# Editing a minibinder against an NmrA-like protein

A glycine sits just past the end of a helix in this target, a bacterial NmrA-like domain-containing protein. It has no side chain, which makes it stand out between its hydrophobic neighbours, a methionine and a leucine.

Target sequence: MPGKILVTGATGNVGSSLIPNLIAMGATVRALVRDESKAQGLRDQGVEVVSGDLDKPETLEAAFSGVDKVFLITAPNPNQVTQARNAIAAAKRAGSPHIVRLSAGAVKDMPGALPRVSAQHAEIDVELKASGLPYTILRPHNFMQNTFMAAQTVASDGAVYLPMKEGKLGMIDLRDIVDVAAKVLTEAGHEGKTYGLTGPASISYHDIAAGLSKALGKEVKYVDVPPEAAREAMVGMGLPEWIVGALNEYNKAFSEGSGDFTTNDFEEITGHPARSYETFARDFAQAFSPAGAPAP

Starting minibinder, 81 residues: MKEHINFKFKKGLSDEEKKKELLEEMREFLKELDEGTVSKESLENAIKQLEKSDPSKVYKRFKYYLMFPYFNIFLKIYFEN

Folding the sequences together gives this model.
């Protein structure tokens, strides 16, 4: 019996994809939202909606009350550690439900400073492990869905422009992250575990371009660009400075090989292999084609 | 789905008119984005940059803003949970 599960970040891509699975598995789902006026889709699915703000610890009591597990998602931002700390404290006050946290595991241990997003997740995970709460930590690698950023240039130019050099990534499909999260939230035996979640292979952007070429039936190339040009493009797209810095740090780490690994944890948990990039590219080929891309 | 801009300039527009049409389209799309999101902040910043831009460079510099709905999917996955 899966019990009552609080989902933070319920309107984001991971949370909104997870919730139908939890319901189908017999869980009662509560969603923490900042703005209840945008939650009708959740209520239509039978989700209990509770307002609260992870930045404001005094708003969290109702959301955390009476739940068996919490799926804790916090978006990367300068205040992320504080938000997670507030959630941990609220969980402790509420009777210590099992916390399943969506962390990050896109880089190996490396000399020098971690990318800021990885550093924040690492700090939160240390605090969660020390909190006394029952916990499970999911550390996904870079999402295959991140390649949607290249959809227009693939459609228009047949090219992916990034500063990755020959760096390889154990990229994972978001759908596989959701499948593991649902299994961990509804099954016993996952307390005290940290799982590294990767795809089945560590792949370069040349491999990603080849996967797209096969899926689209046309040539797609990876074009390595200087890091400065990539940064200028991000600024030109209007990304806030903190986000530009975060992405620049990951680009550098990946280009230096810090993402070149896979784990077996997905397959050990689920009993089957994770989706390949070839499968992802085939499933989402429309998003990379002229029919799926914005028209000029 | 309201995750992309399907935009095409009318024939015969001056560079100033093209800039104006693109700004209008971006502002309409902005109304559909949620307050407090990286997606909305990014589009607001892009509008400010476009407002200051030389009209003769609008299409070349801002073609990535025409791709913004696909980039918005990326931002939502990675930064907005």
């Amino acid at each position: 019996m899966p019990g009552k599960i609080l989902v933070t970040g319920a309107t984001g891509n991971v949370g909104s994809s997870l919730i139908p699975n939890l319901i189908a598995m017999g869980a009662t789902v509560r969603a923490l939202v900042r703005d209840e006026s945008k939650a009708q889709g959740l209520r239509d699915q039978g989700v209990e909606v509770v307002s609260g703000d992870l930045d404001k610890p005094e708003t969290l009591e109702a959301a955390f009350s009476g739940v068996d597990k919490v799926f804790l998602i916090t978006a990367p931002n300068p205040n992320q550690v504080t938000q997670a700390r507030n959630a941990i404290a609220a969980a402790k006050r509420a009777g210590s439900p099992h916390i399943v946290r969506l962390s990050a595991g896109a880089v190996k241990d490396m000399p020098g400073a971690l990318p800021r997003v990885s550093a924040q997740h690492a700090e939160i995970d240390v605090e969660l492990k020390a909190s006394g709460l029952p916990y499970t930590i999911l550390r996904p690698h870079n999402f295959m869905q991140n390649t949607f950023m290249a959809a227009q240039t693939v459609a228009s130019d047949g090219a992916v422009y990034l500063p990755m050099k020959e760096g390889k990534l154990g990229m994972i499909d978001l759908r596989d992250i959701v499948d593991v999260a649902a299994k961990v939230l509804t099954e016993a035996g996952h307390e005290g575990k940290t799982y590294g979640l990767t795809g089945p292979a560590s792949i370069s952007y040349h491999d990603i371009a080849a996967g797209l070429s096969k899926a689209l039936g046309k040539e797609v190339k990876y074009v390595d660009v200087p890091p400065e040009a990539a940064r200028e493009a991000m600024v030109g797209m209007g990304l806030p400075e903190w986000i530009v810095g975060a992405l620049n740090e990951y680009n550098k780490a990946f280009s230096e090989g810090s993402g070149d690994f896979t784990t077996n944890d997905f397959e050990e948990i689920t009993g089957h292999p994770a989706r390949s990039y070839e499968t992802f590219a085939r499933d989402f080929a429309q998003a990379f084609s002229p029919a799926g891309a914005p028209a000029p | 789905m309201k995750e992309h801009i399907n935009f095409k300039f009318k024939k015969g527009l001056s560079d100033e008119e093209k800039k104006k049409e693109l700004l209008e389209e971006m502002r309409e799309f902005l109304k559909e984005l949620d307050e407090g999101t990286v997606s909305k902040e990014s589009l607001e910043n892009a509008i400010k940059q476009l407002e200051k831009s030389d009209p003769s460079k609008v299409y070349k510099r801002f073609k990535y803003y025409l791709m913004f709905p696909y980039f918005n999917i990326f931002l939502k996955i990675y930064f907005e949970n």

That glycine is the target's G238. Every structure and binding outcome here is a model's prediction, and none has been measured in an assay. A script picks the edits, and each candidate is compared with its parent, the best design so far. The starting design has no reliably predicted position on the target, so its contacts are unknown.

## F79M

F79, near the end of the binder's fourth helix, trades its aromatic ring for a flexible methionine. Predicted affinity is about the same, and the parent stays. Both side chains are hydrophobic, and neither gives the binder a definite placement.

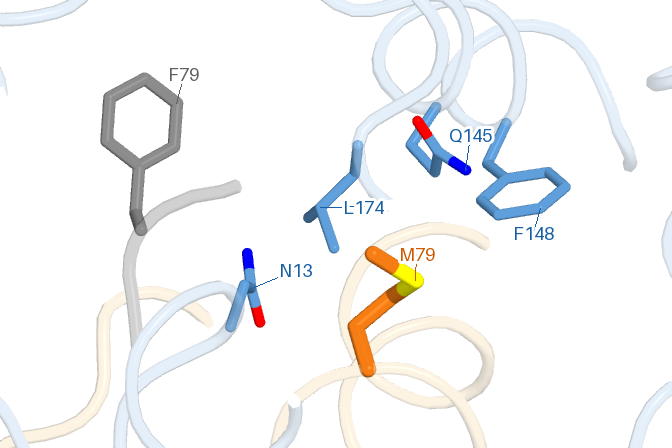
F79M near target N13, Q145, F148 and L174, with the parent laid onto the candidate's pose, the old side chain gray, the new one orange and target residues blue. The close-ups each come from a single predicted structure, whose polar contacts are dashed; the text goes by what most predictions agree on, which may be fewer bonds.

## F7I+Y64V

Two binder aromatics, F7 in a loop and Y64 in helix 4, become smaller branched residues. The pair is expected to hurt. The docking remains uncertain, and the effects of the two edits cannot be separated.

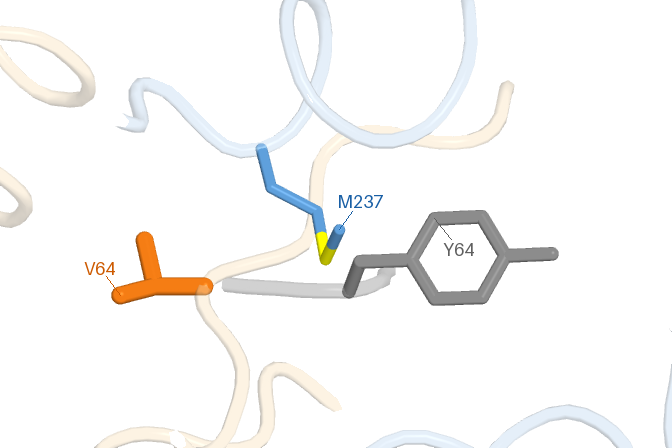
Y64V beside target M237, with the parent laid onto the candidate's pose.

## E41P

Proline replaces the acidic E41 in binder helix 3. This candidate comes out behind in the prediction. There are no dependable contacts to explain why, though the lost charge or proline's constraint on the backbone could matter.

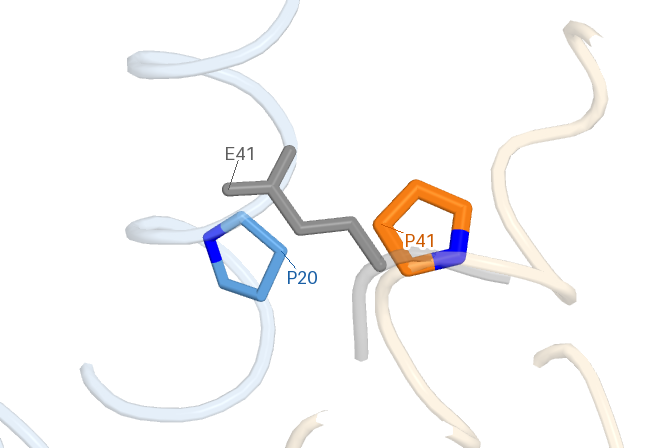
E41P and target P20, with the parent superimposed on the candidate's pose.

## F71P+Y78W

In binder helix 4, F71 becomes proline and Y78 grows into tryptophan. The modelled interaction gets weaker, still without a settled pose. Proline lacks the backbone hydrogen that helices use for bonding, so it is a plausible cause, but tryptophan may contribute.

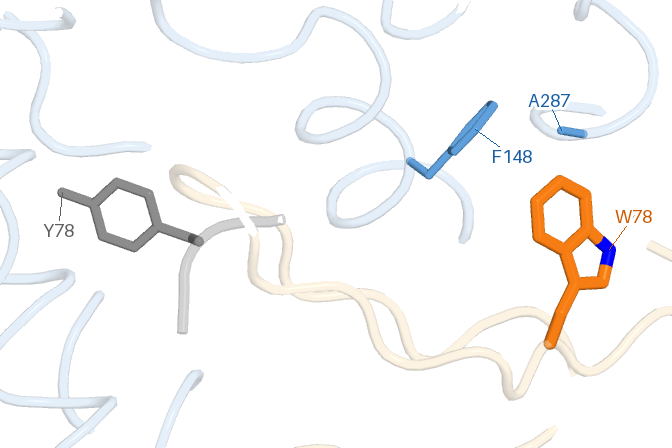
Y78W near target F148 and A287, with the parent laid onto the candidate's pose.

## S42M

The small, polar S42 in binder helix 3 gives way to a long methionine. Predicted affinity is lower. The placement is too uncertain to tie the loss to any contact.

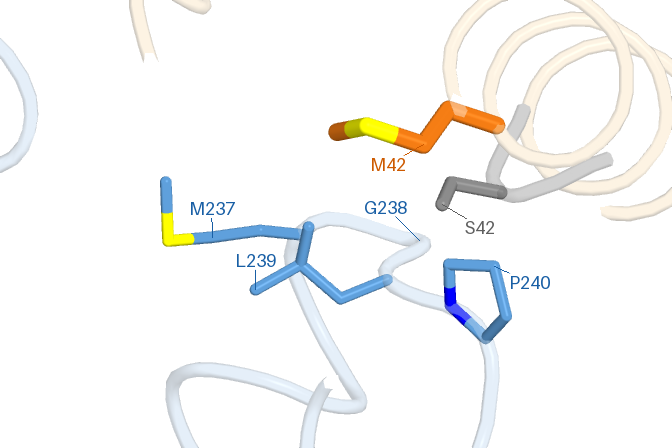
S42M alongside target M237, G238, L239 and P240.

## S42L

The same serine becomes leucine, a branched hydrophobic residue that generally suits helices. The edit is predicted to weaken binding, and no clear pose emerges. Taken with methionine, it suggests that position 42 prefers something small or polar.

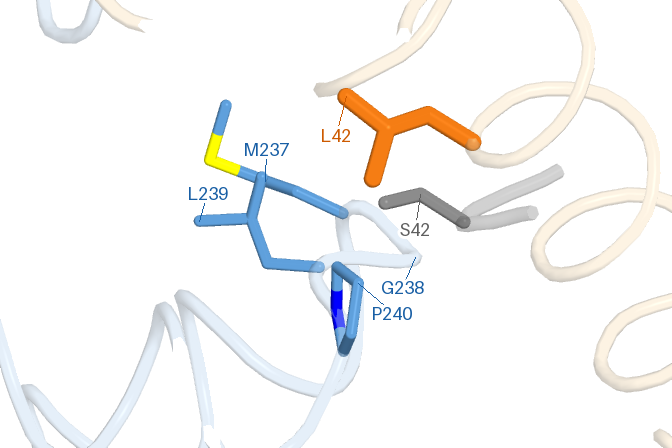
S42L alongside target M237, G238, L239 and P240.

## Y78S+F79M

Adjacent rings in binder helix 4 are removed, with Y78 going to serine and F79 to methionine. The prediction hardly moves, and the parent is kept. Neither design docks convincingly, so this says little about what those rings could do in a formed interface.

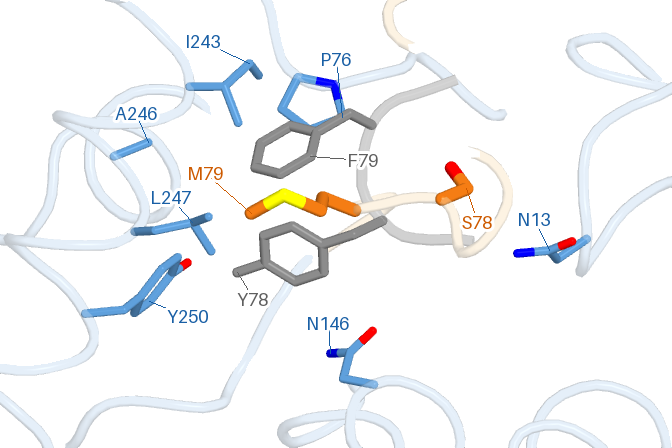
Y78S+F79M among target residues including P76, N146, I243, L247 and Y250.

## N45Q+F79M

N45 in binder helix 3 lengthens by one carbon to glutamine, together with methionine at 79. The combination comes out behind in the prediction. F79M alone is about neutral, which points toward N45Q or the pairing, though the unresolved pose offers no mechanism.

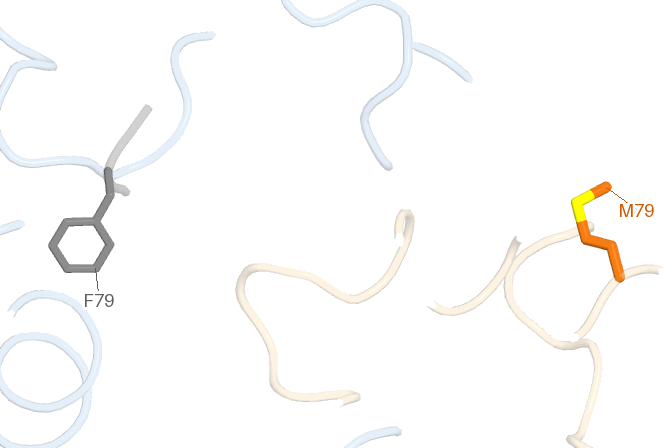
F79M with the parent laid onto the candidate's pose and no target residue close enough to draw.

## Y78H

Histidine puts a smaller, more polar ring in place of the binder's Y78. This is expected to hurt. Contacts remain unknown, and size alone is a poor explanation, since the even smaller serine is tolerated alongside F79M.

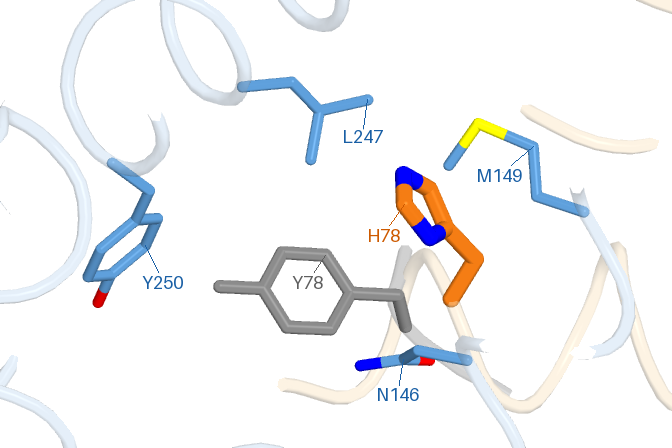
Y78H with target N146, M149, L247 and Y250.

## D34G+F79L

The binder's loop residue D34 becomes glycine, and F79 becomes leucine. Binding is predicted to weaken. A looser loop, a lost charge or a lost ring could each be responsible, and there is no trustworthy pose to decide among them.

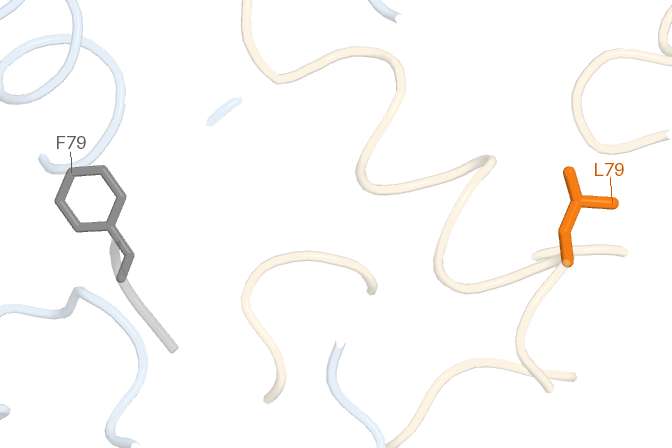
F79L with the parent superimposed on the candidate's pose and no target residue within drawing range.

## K57D

K57, early in binder helix 4, switches from positive lysine to negative aspartate. The modelled interaction gets far stronger, and this candidate becomes the parent.

The binder now has a defined position on the target, yet D57 makes no consistent contact with it, so the effect is probably indirect. Aspartate is generally favorable near the start of a helix, and here it sits about a turn from the binder's own K60 and R61. Replacing repulsion with attraction may steady the helix that faces the target.

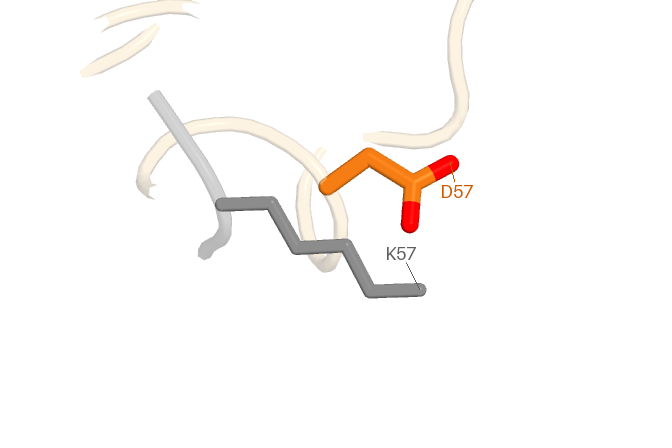
K57D, with no target residue close enough to draw.

## Y70R

Y70 in binder helix 4 rests against target A151 and Q152, and the edit makes it arginine. Predicted affinity is far lower, and the binder loses its defined placement. The flat ring likely provides a snug fit against this target helix that a flexible, charged chain cannot reproduce.

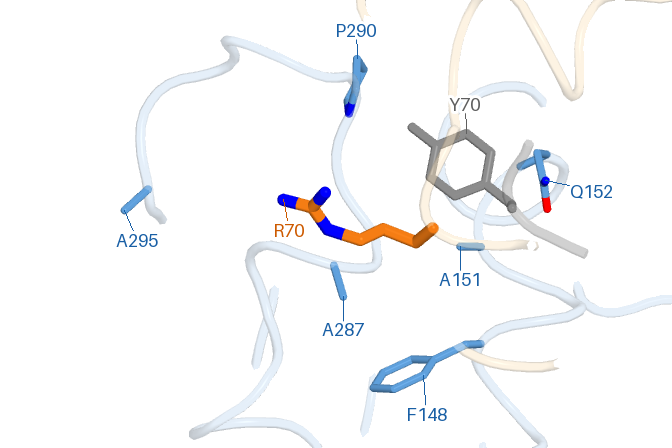
Y70R with target residues including F148, A151, Q152 and A287.

## M67A

The binder's M67, also in helix 4, lies against target M237 and is trimmed to alanine. The candidate comes out level in the prediction, so the parent keeps M67. A67 only grazes target Q152 and M237, which suggests that the methionine's fuller contact is dispensable.

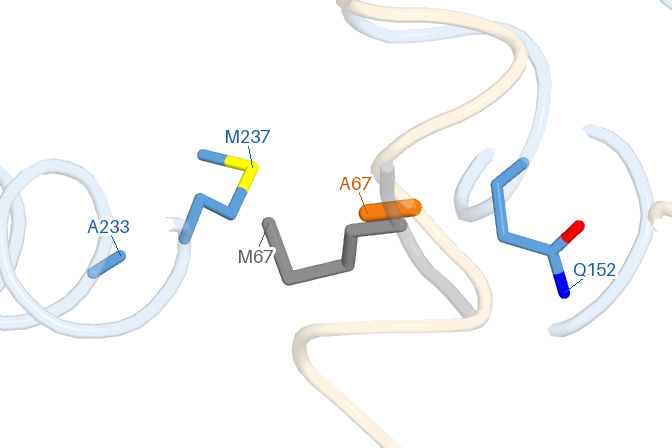
M67A near target Q152, A233 and M237.

## Q49M+L66K

Q49 in binder helix 3 hydrogen-bonds to the backbone of target V235, while L66 in helix 4 leans on target Q152. They become methionine and lysine, respectively. Together they are predicted to strengthen binding, and both join K57D in the new parent.

The new side chains make only light contact, M49 with target V235, G236 and G238, and K66 with target Q152. Elsewhere, binder D34 now presses against target K38, and binder Y64 against target M237. A small adjustment in how the binder sits may more than repay the lost hydrogen bond, but neither edit can be credited alone.

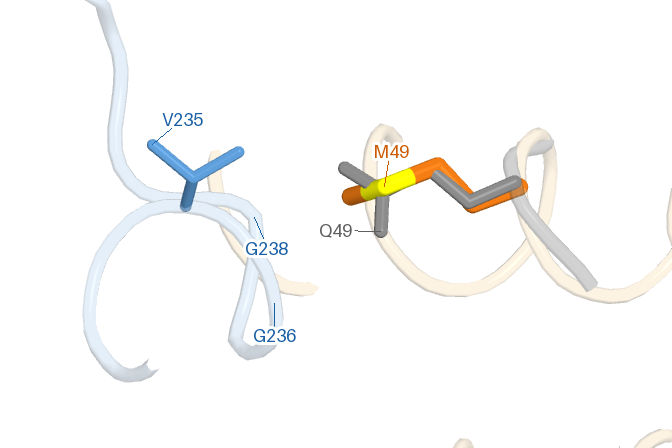
Q49M beside target V235, G236 and G238.

## E35P+Y78F

E35, a binder loop residue with no lasting target contact, becomes proline. Binder Y78, which sits against target P76, loses its hydroxyl to become phenylalanine. Predicted affinity is essentially unchanged, and neither edit is kept.

P35 also stays free of regular contact, while F78 meets target F143 and N146. The ring seems to exchange one resting place for a comparable one.

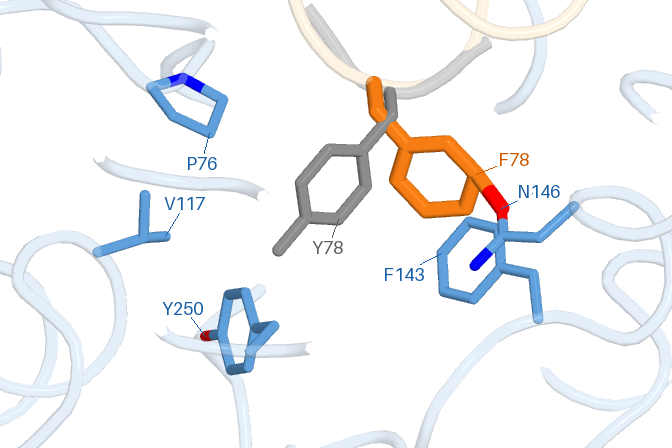
Y78F among target P76, V117, F143, N146 and Y250.

## Y78F

Here phenylalanine alone replaces the binder tyrosine that touches target P76. The modelled interaction is about as strong as before, and the parent stands.

This time F78 lies against target Y250. Binder D34, V38 and I77 lose their packing against target K38, P240 and F148, respectively. The new contact may offset those losses, and both Y78F candidates suggest that the hydroxyl is not essential.

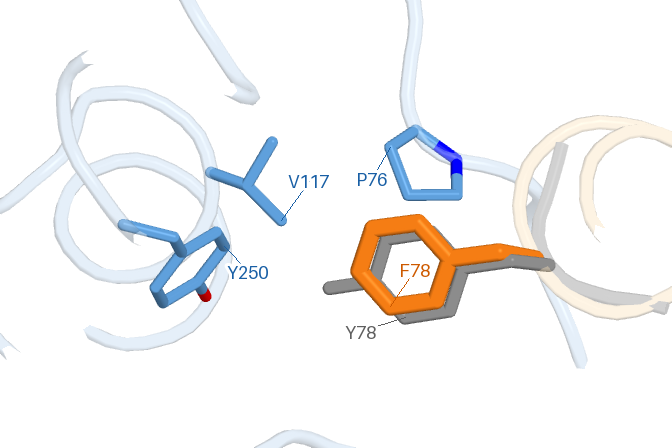
Y78F with target P76, V117 and Y250.

## A46L

A46 in binder helix 3 lightly brushes target G236, M237 and G238, and the edit enlarges it to leucine. The candidate falls far behind in the prediction and no longer has a reliable pose. The target's glycines probably let helix 3 approach so closely that alanine fits and leucine does not. A light contact need not mean there is room to fill.

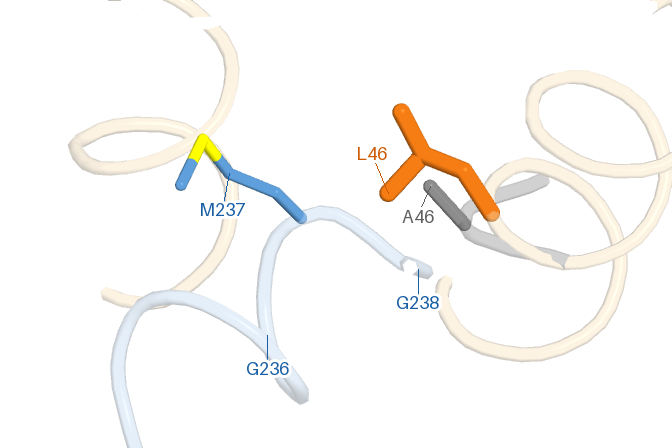
A46L by target G236, M237 and G238, with the candidate laid onto the parent's pose.

## The design with Q49M+K57D+L66K

The best design overall carries these three edits. It comes out far ahead of the start in the prediction, and its interface is modelled with confidence.

Final sequence: MKEHINFKFKKGLSDEEKKKELLEEMREFLKELDEGTVSKESLENAIKMLEKSDPSDVYKRFKYYKMFPYFNIFLKIYFEN

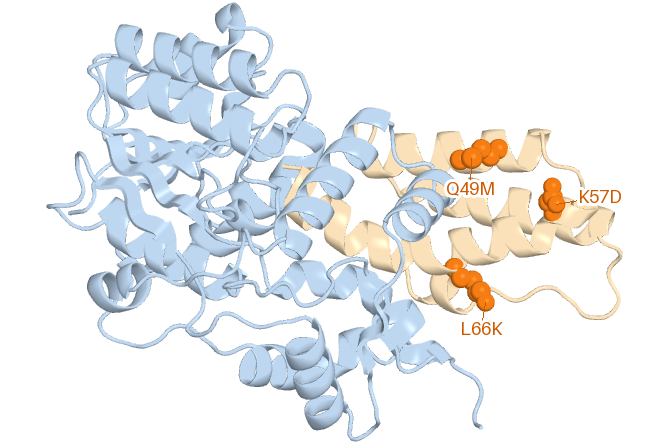
The whole final complex, with the target pale blue, the binder pale orange and side chains that differ from the start as orange spheres.

## What this target wants

The predictions favor a long helix with an aromatic and aliphatic face. On binder helix 4, F71, F74, L75 and F79 together cover a hydrophobic patch that includes target M149, M237, L239, I243 and L247. Binder I73 and I77 meet target F148, binder Y78 meets target P76, and binder Y70 lies on target A151 and Q152. Y70 appears important, whereas position 67 tolerates alanine and position 78 tolerates phenylalanine. The other roles are read from the modelled structure, without a test in a well-placed parent.

Helix 3 follows the target's loop around G238. Binder N45 hydrogen-bonds to that glycine's backbone, while binder V38, E41 and S42 lie along target L239 and P240. Small side chains are favored at binder position 46 and, less certainly, at 42. Polar contacts complete the interface: binder D34 and K60 form salt bridges with target K38 and E232, respectively, and binder Y64 hydrogen-bonds to the same E232.

The predictions also favor aspartate at binder position 57 and the pairing of M49 with K66, although these touch the target lightly at most. They disfavor arginine in place of the ring at 70, added bulk facing the target's glycines and, more tentatively, new prolines in the binder's helices.